# Tuning a helical minibinder against a TlpA family reductase

The starting design is a 67-residue minibinder that lays two helices against a TlpA family protein disulfide reductase from Bacteroidota.

The target: MMTSFFAHVTALLLVAGTSIYPASSPGSSPGAPAPSRAGQPLAPDFHQADPQGKLVQLSALRGQYVLLDFWASWCPPCRAENPILVQAYHRYQGKKFTILSVSLDHNRAAWLKAVQADGLTWPQVSDLKGWDNAAAARYHIEALPQNYLLDPAGHVVGQNLRGAALEQRLAQLLGN

The starting design: MKSYWEVWEEYLAEFNRELDRFVARIARLKGLSPEEKREFRKEVFHALAPEMYREFGEYWEELKRRQ

Co-folded model of the target and the binder:
Amino acid sequence: MMTSFFAHVTALLLVAGTSIYPASSPGSSPGAPAPSRAGQPLAPDFHQADPQGKLVQLSALRGQYVLLDFWASWCPPCRAENPILVQAYHRYQGKKFTILSVSLDHNRAAWLKAVQADGLTWPQVSDLKGWDNAAAARYHIEALPQNYLLDPAGHVVGQNLRGAALEQRLAQLLGN
Amino acid sequence: MKSYWEVWEEYLAEFNRELDRFVARIARLKGLSPEEKREFRKEVFHALAPEMYREFGEYWEELKRRQ
Repeated sequence: MMTSFFAHVTALLLVAGTSIYPASSPGSSPGAPAPSRAGQPLAPDFHQADPQGKLVQLSALRGQYVLLDFWASWCPPCRAENPILVQAYHRYQGKKFTILSVSLDHNRAAWLKAVQADGLTWPQVSDLKGWDNAAAARYHIEALPQNYLLDPAGHVVGQNLRGAALEQRLAQLLGN
Repeated sequence: MKSYWEVWEEYLAEFNRELDRFVARIARLKGLSPEEKREFRKEVFHALAPEMYREFGEYWEELKRRQ
């Protein structure tokens, strides 16, 4: 099934003679965070609007641990992880922990419906540009879901923590 | 029995293997530089992603029905 899918795409692209070069080809964006080993990298700052149109700045959340979460309403594995994020938020809210979720939705109604349905009560932002989301571009997001755990100074101290791994890391840092 | 996450990771890994084969073939055919190849891969992934994610959702629902 998946092999057949790519075979059709390959034939279509070769027959159509589609341009395969991007409009610009500068080097990759330098803002992608990496796990700290010799020094903790500072997470690239950004701001995007919440559902009410108010700008939320990532650096304004410093002073607490922040799980920076990239997701979308159309992303089934993201939706499957959301209940675990809800549990973590409730467990550690008030213990210097929060979540910032950046959505790669294009459709505002679909985004907000998913936020409500999944009970995502922490700060939610999007520029509604899908894969062209400016924060996602700055972090070189190549697939969803993806997350980064930031310490109170804004340095990346974990990446792609899911399920039990997320719970274990938060317990280690925040004391159960 | 495999968890949701295990099934997703295997599915995504298979998708990425097929994508890499496709990108490598086009990169060779067109003589893409390493940078051009990376940008091309990203563009193809983004174009296919809505269908790939939707198909995974359907695949998971079918697996649940068999259990």

The binder covers two areas. Its Tyr11, Phe15, Phe22 and Leu48 lie along the target's greasy N-terminal helix. Its Tyr4, Trp5, Trp8 and Tyr53 gather around the target's Pro77, while its Phe45, His46 and Ala49 meet the target's Trp131 nearby.

Every structure and binding effect described here is predicted by computation, not measured. Each design is compared with the template, meaning the best design so far, and all substitutions are in the binder.

1. What does Tyr53→Val do? The tyrosine nestles against the target's Trp74, Cys75, Pro76, Pro77 and Leu144, and hydrogen-bonds to the Leu144 backbone. The design is far inferior by the score, and no reliable binding position emerges. Valine is probably too short to fill this site, and its side chain cannot make the hydrogen bond.

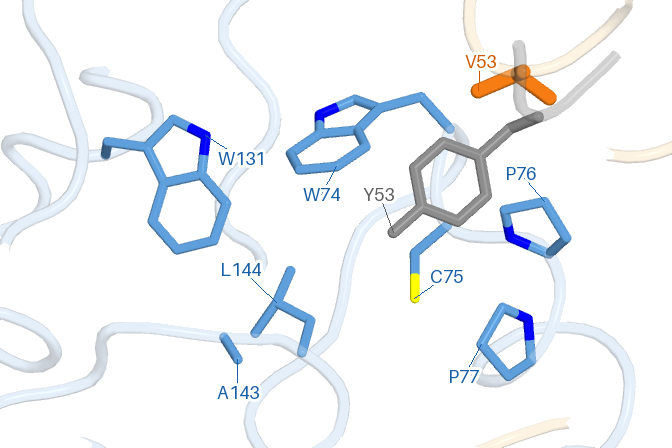
Tyr53→Val, with the old side chain in gray, the new one in orange, and target residues including Trp74, Pro77 and Leu144 in blue. Only one of the repeated predictions is pictured each time, with dashes for its possible hydrogen bonds; the discussion ignores those that don't recur across predictions.

2. How does the charge reversal Glu18→Arg fare? The glutamate touches the target's Thr3 and Phe6, with a hydrogen bond to Thr3. The score is about the same, so the template stays. Arginine keeps only the Phe6 contact, which suggests that the hydrogen bond contributes little.

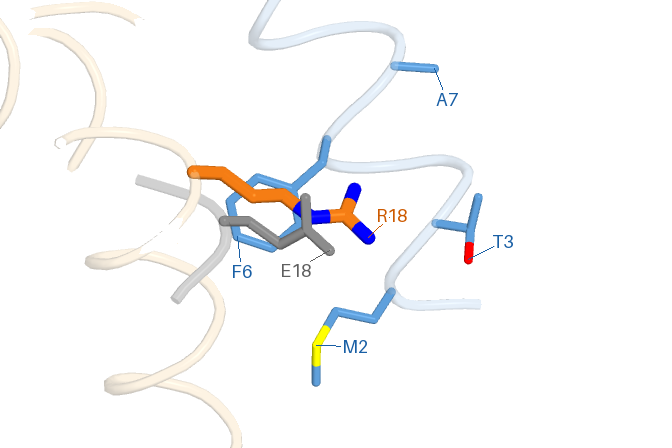
Glu18→Arg beside the target's Met2, Thr3, Phe6 and Ala7.

3. What comes of Tyr11→Phe/Ala49→Ser/Pro50→Glu? The tyrosine touches the target's Met2 and the alanine its Trp131, while the proline has no consistent partner. By the score this design is far superior, and it becomes the template. Phe11 reaches the target's Phe5 as well as Met2, Ser49 adds a hydrogen bond to Trp131, and Glu50 rests on the target's Trp74 and hydrogen-bonds to its His106. The binder's Glu9 also gains a salt bridge with the target's Arg162. Both extra nonpolar packing and new polar links may help, but no single substitution can be credited.

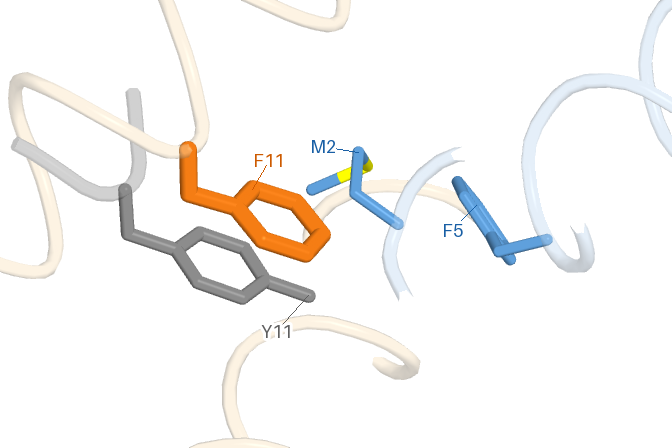
Tyr11→Phe with the target's Met2 and Phe5.

4. Does Glu43→Lys make a difference? The glutamate only grazes the target's Ile20, Tyr21 and Ala23. The design scores level with the template and is not kept. Lysine leans on the target's Pro22, and the binder's Phe15 picks up the target's Val9, but charge seems unimportant at this edge.

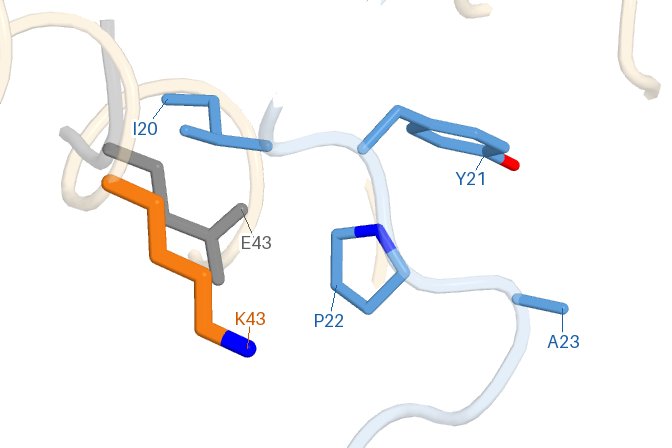
Glu43→Lys near the target's Ile20, Tyr21, Pro22 and Ala23.

5. What happens with the smaller ring of Trp8→Phe? The tryptophan sits against the target's Pro77. The score hardly moves, and the template stands. Phenylalanine holds the same contact, while the binder's Phe15 gains the target's Phe5. Aromatic faces pair well with proline, and one ring appears to be enough here.

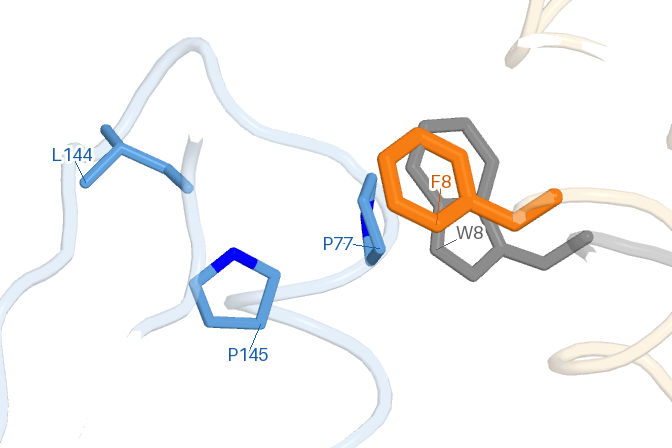
Trp8→Phe with the target's Pro77, Leu144 and Pro145.

6. How about Glu18→Ala/Phe40→Leu/His46→Arg? On the target, the glutamate touches Phe6, the phenylalanine Ile20 and Pro22, and the histidine Trp131. The result is far inferior by the score, and the binder can no longer be placed with confidence. Disturbing three separate contacts may be too much, though their individual costs are unknown.

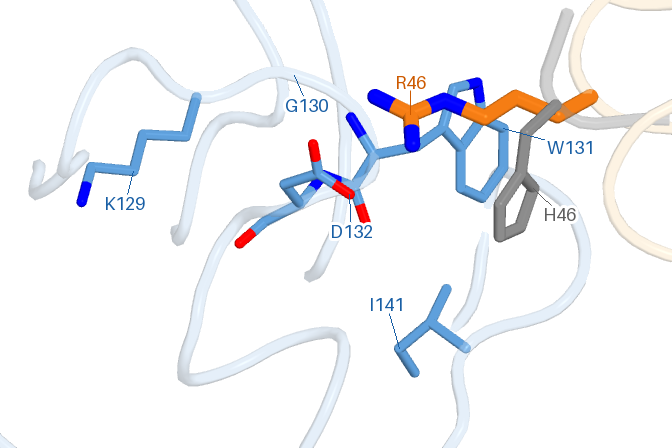
His46→Arg, laid onto the earlier design's pose, near the target's Lys129, Trp131 and Asp132.

7. What is the effect of Val23→Ala? The valine makes no lasting contact with the target. This design is superior by the score and takes over as the template. Alanine makes no lasting contact either, but the binder's Phe15 and Leu32 now meet the target's Phe5 and Tyr21, respectively. Alanine favors helices more than valine does, so the benefit may come indirectly, through how the binder's first helix settles.

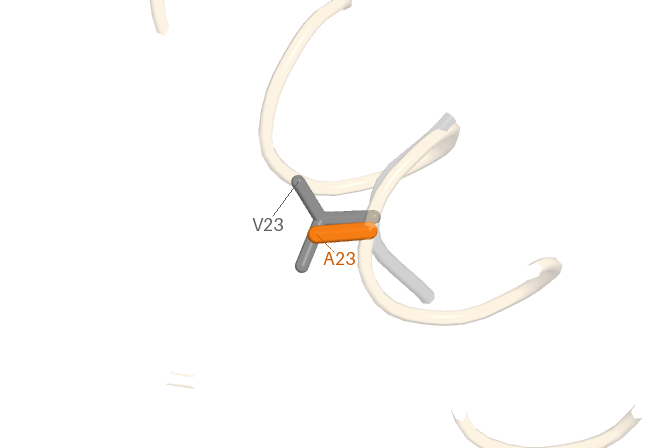
Val23→Ala, with no target residue close enough to be drawn.

8. Where does Glu14→Trp lead? The glutamate lies against the target's Met2 and Phe6. The score rates the design inferior. Tryptophan touches the target's Phe6 and Val9, but the binder's Phe11, Phe56 and Tyr59 let go of the target's Met2, Pro77 and Met1, respectively. The bulky double ring may nudge the rest of the interface out of place.

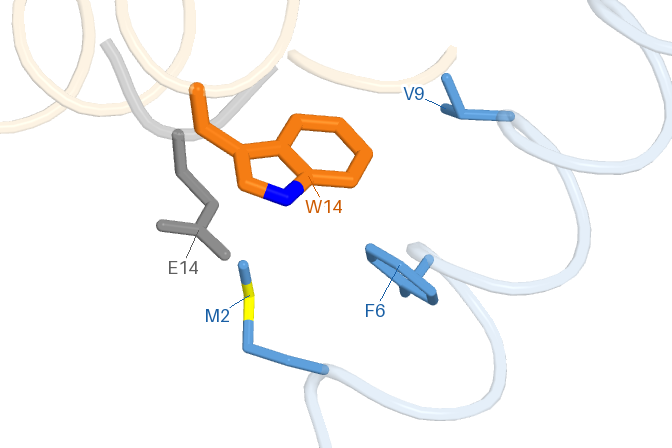
Glu14→Trp among the target's Met2, Phe6 and Val9.

9. What does Phe45→Arg bring? The phenylalanine rests on the target's Trp131. This one comes out inferior by the score. Arginine leaves Trp131 for the target's Glu142 and hydrogen-bonds to its backbone. That polar link apparently fails to make up for the lost aromatic packing.

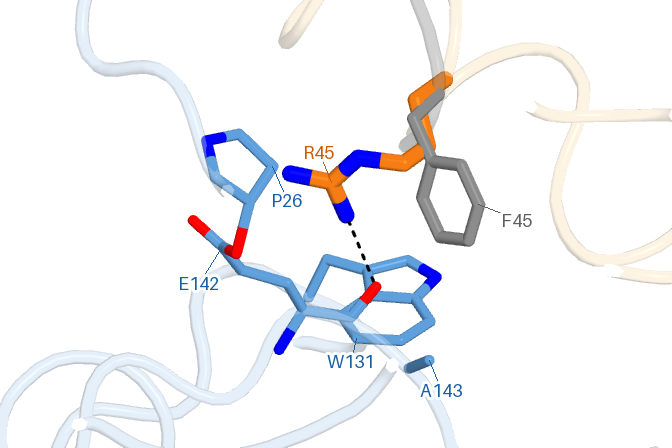
Phe45→Arg with the target's Pro26, Trp131, Glu142 and Ala143.

10. How does Val44→Phe/His46→Val/Tyr53→Asn turn out? The valine touches the target's Leu13 and Ile20, the histidine its Trp131, and the tyrosine fills the site between its Trp74 and Leu144. By the score the design is far inferior, with no dependable placement on the target. Losing Tyr53 is a likely cause, given the first design, although the other substitutions may add to the damage.

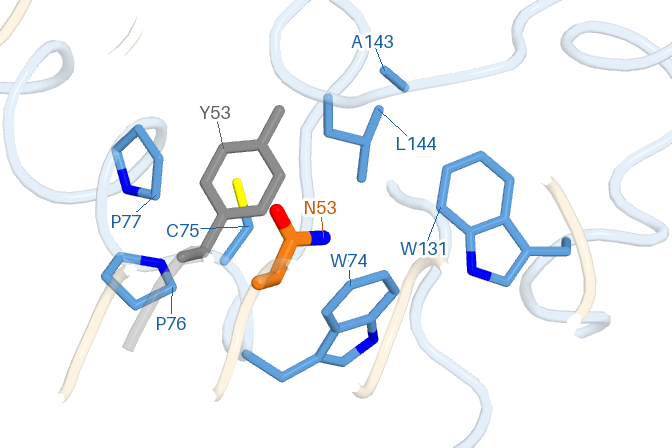
Tyr53→Asn with the target's Trp74, Cys75, Pro76, Pro77 and Leu144.

11. What follows from Phe11→Asp/Phe22→Gln/Glu35→Tyr? Phe11 covers the target's Met2 and Phe5, Phe22 covers its Leu13 and Leu14, and Glu35 has no regular partner. The combination proves far inferior by the score, and its binding position is uncertain. Putting polar groups in place of two aromatic rings plausibly spoils the match with the target's greasy helix.

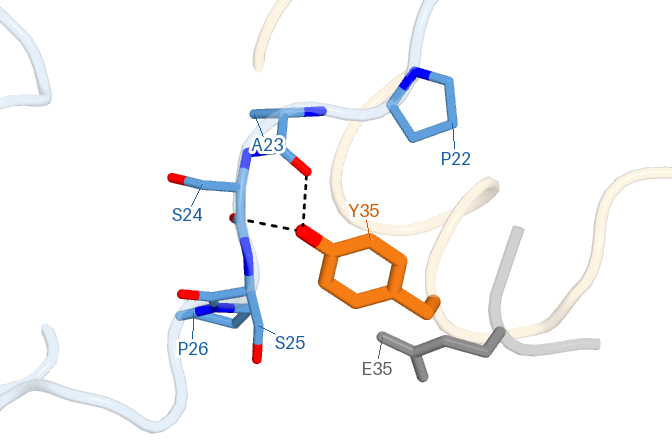
Glu35→Tyr near the target's stretch from Pro22 to Pro26.

12. What does Glu14→Phe/Glu50→Arg/Glu51→Lys change? On the target, the first glutamate touches Met2 and Phe6, the second Trp74, and the third Leu12, with a hydrogen bond to His8. The score is essentially unchanged, and the template remains. Phe14 meets the target's Phe5, Phe6 and Val9, and neighboring contacts reshuffle. Arg50 and Lys51 still touch the target's Trp74 and Leu12, though the His8 bond goes. These two positions may depend more on packing than on charge, unless gains and losses cancel.

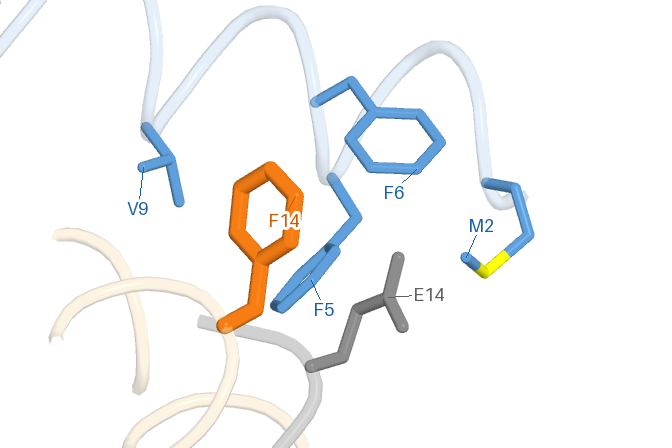
Glu14→Phe beside the target's Met2, Phe5, Phe6 and Val9.

13. Does the trim Val44→Ala matter? The valine sits against the target's Leu13 and Ile20. The design roughly ties with the template and is set aside. Alanine merely brushes Ile20, and the binder's Phe15 loses the target's Phe5, so this packing seems dispensable.

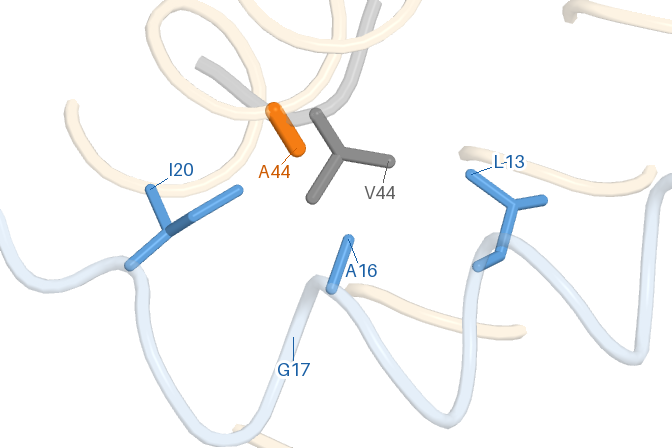
Val44→Ala facing the target's Leu13, Ala16, Gly17 and Ile20.

14. What results from Leu48→Ile/Glu50→Val/Glu62→Tyr? Leu48 touches the target's Leu12 and Leu13, Glu50 touches its Trp74, and Glu62 has no stable contact. The score shows no real difference, so nothing is carried forward. Ile48 and Val50 keep the same partners, and Tyr62 reaches the target's Met1. Other contacts with the target's Phe5 and Phe6 come and go, perhaps in an even trade.

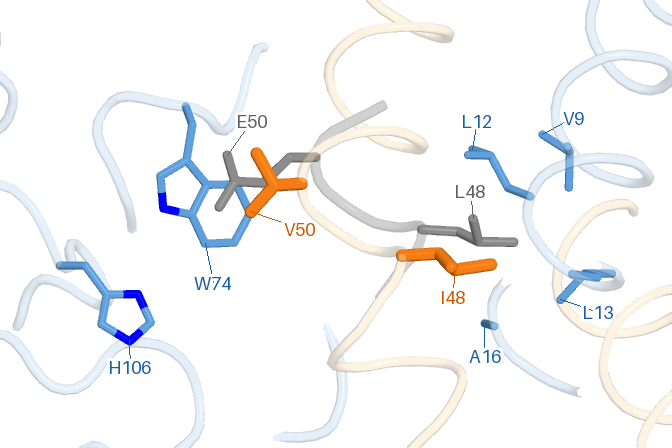
Leu48→Ile/Glu50→Val with the target's Leu12, Leu13, Trp74 and His106.

15. How does Phe11→Trp/Glu18→Phe/His46→Asp compare? On the target, the phenylalanine touches Met2 and Phe5, the glutamate Phe6, and the histidine Trp131. The design is far inferior by the score. The binder shifts, putting Trp11 on the target's Phe6 and Thr10, and Phe18 on its Val9 and Leu13. Asp46 finds no lasting partner. The binder's Lys42 gains a salt bridge with the target's Asp132, while its Lys30 leaves the target's Tyr21. The larger rings, the lost histidine contact, or both could be responsible.

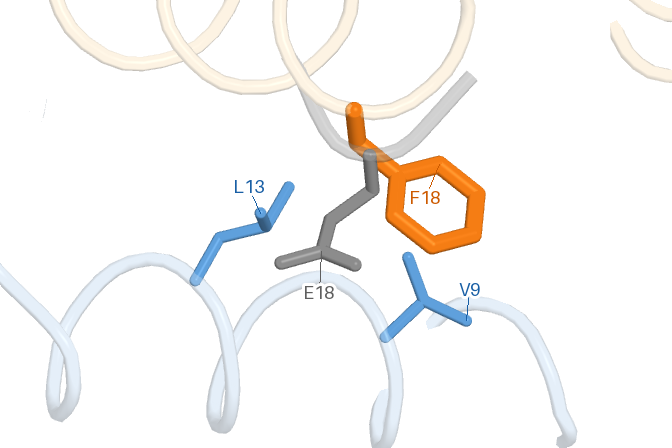
Glu18→Phe by the target's Val9 and Leu13, with the old binder laid onto the new pose.

The best design overall is the seventh, which carries Tyr11→Phe/Val23→Ala/Ala49→Ser/Pro50→Glu. It is far superior to the start by the score, and its interface is predicted with confidence.

Its sequence: MKSYWEVWEEFLAEFNRELDRFAARIARLKGLSPEEKREFRKEVFHALSEEMYREFGEYWEELKRRQ

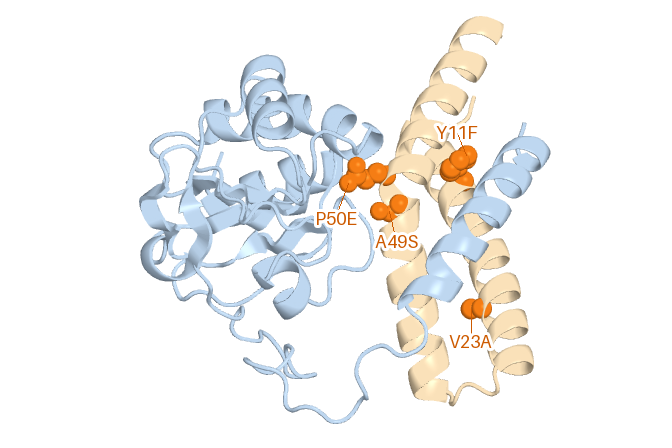
The final complex, with the target in pale blue, the binder in pale orange, and side chains that differ from the start as orange spheres.

The predictions favor a binder that holds both areas of this target. Around the target's Pro77, the clearest requirement is the binder's Tyr53, whose ring fills the site while it hydrogen-bonds to the target's backbone. Aromatics at binder positions 4, 5 and 8 support it, with phenylalanine sufficient at 8. Beside the target's Trp131, the favored set is the binder's Phe45, His46 and Ser49, although the last two are never tested alone.

Along the target's N-terminal helix, the predictions favor nonpolar side chains such as the binder's Phe11 and Phe22, with alanine at 23 away from the contact surface. Binder positions 18, 43, 44, 48, 50 and 51 tolerate some variation. The changes to avoid are a short side chain at 53, arginine at 45 and tryptophan at 14. Combinations that replace His46 or make positions 11 and 22 polar are also predicted to bind much less well.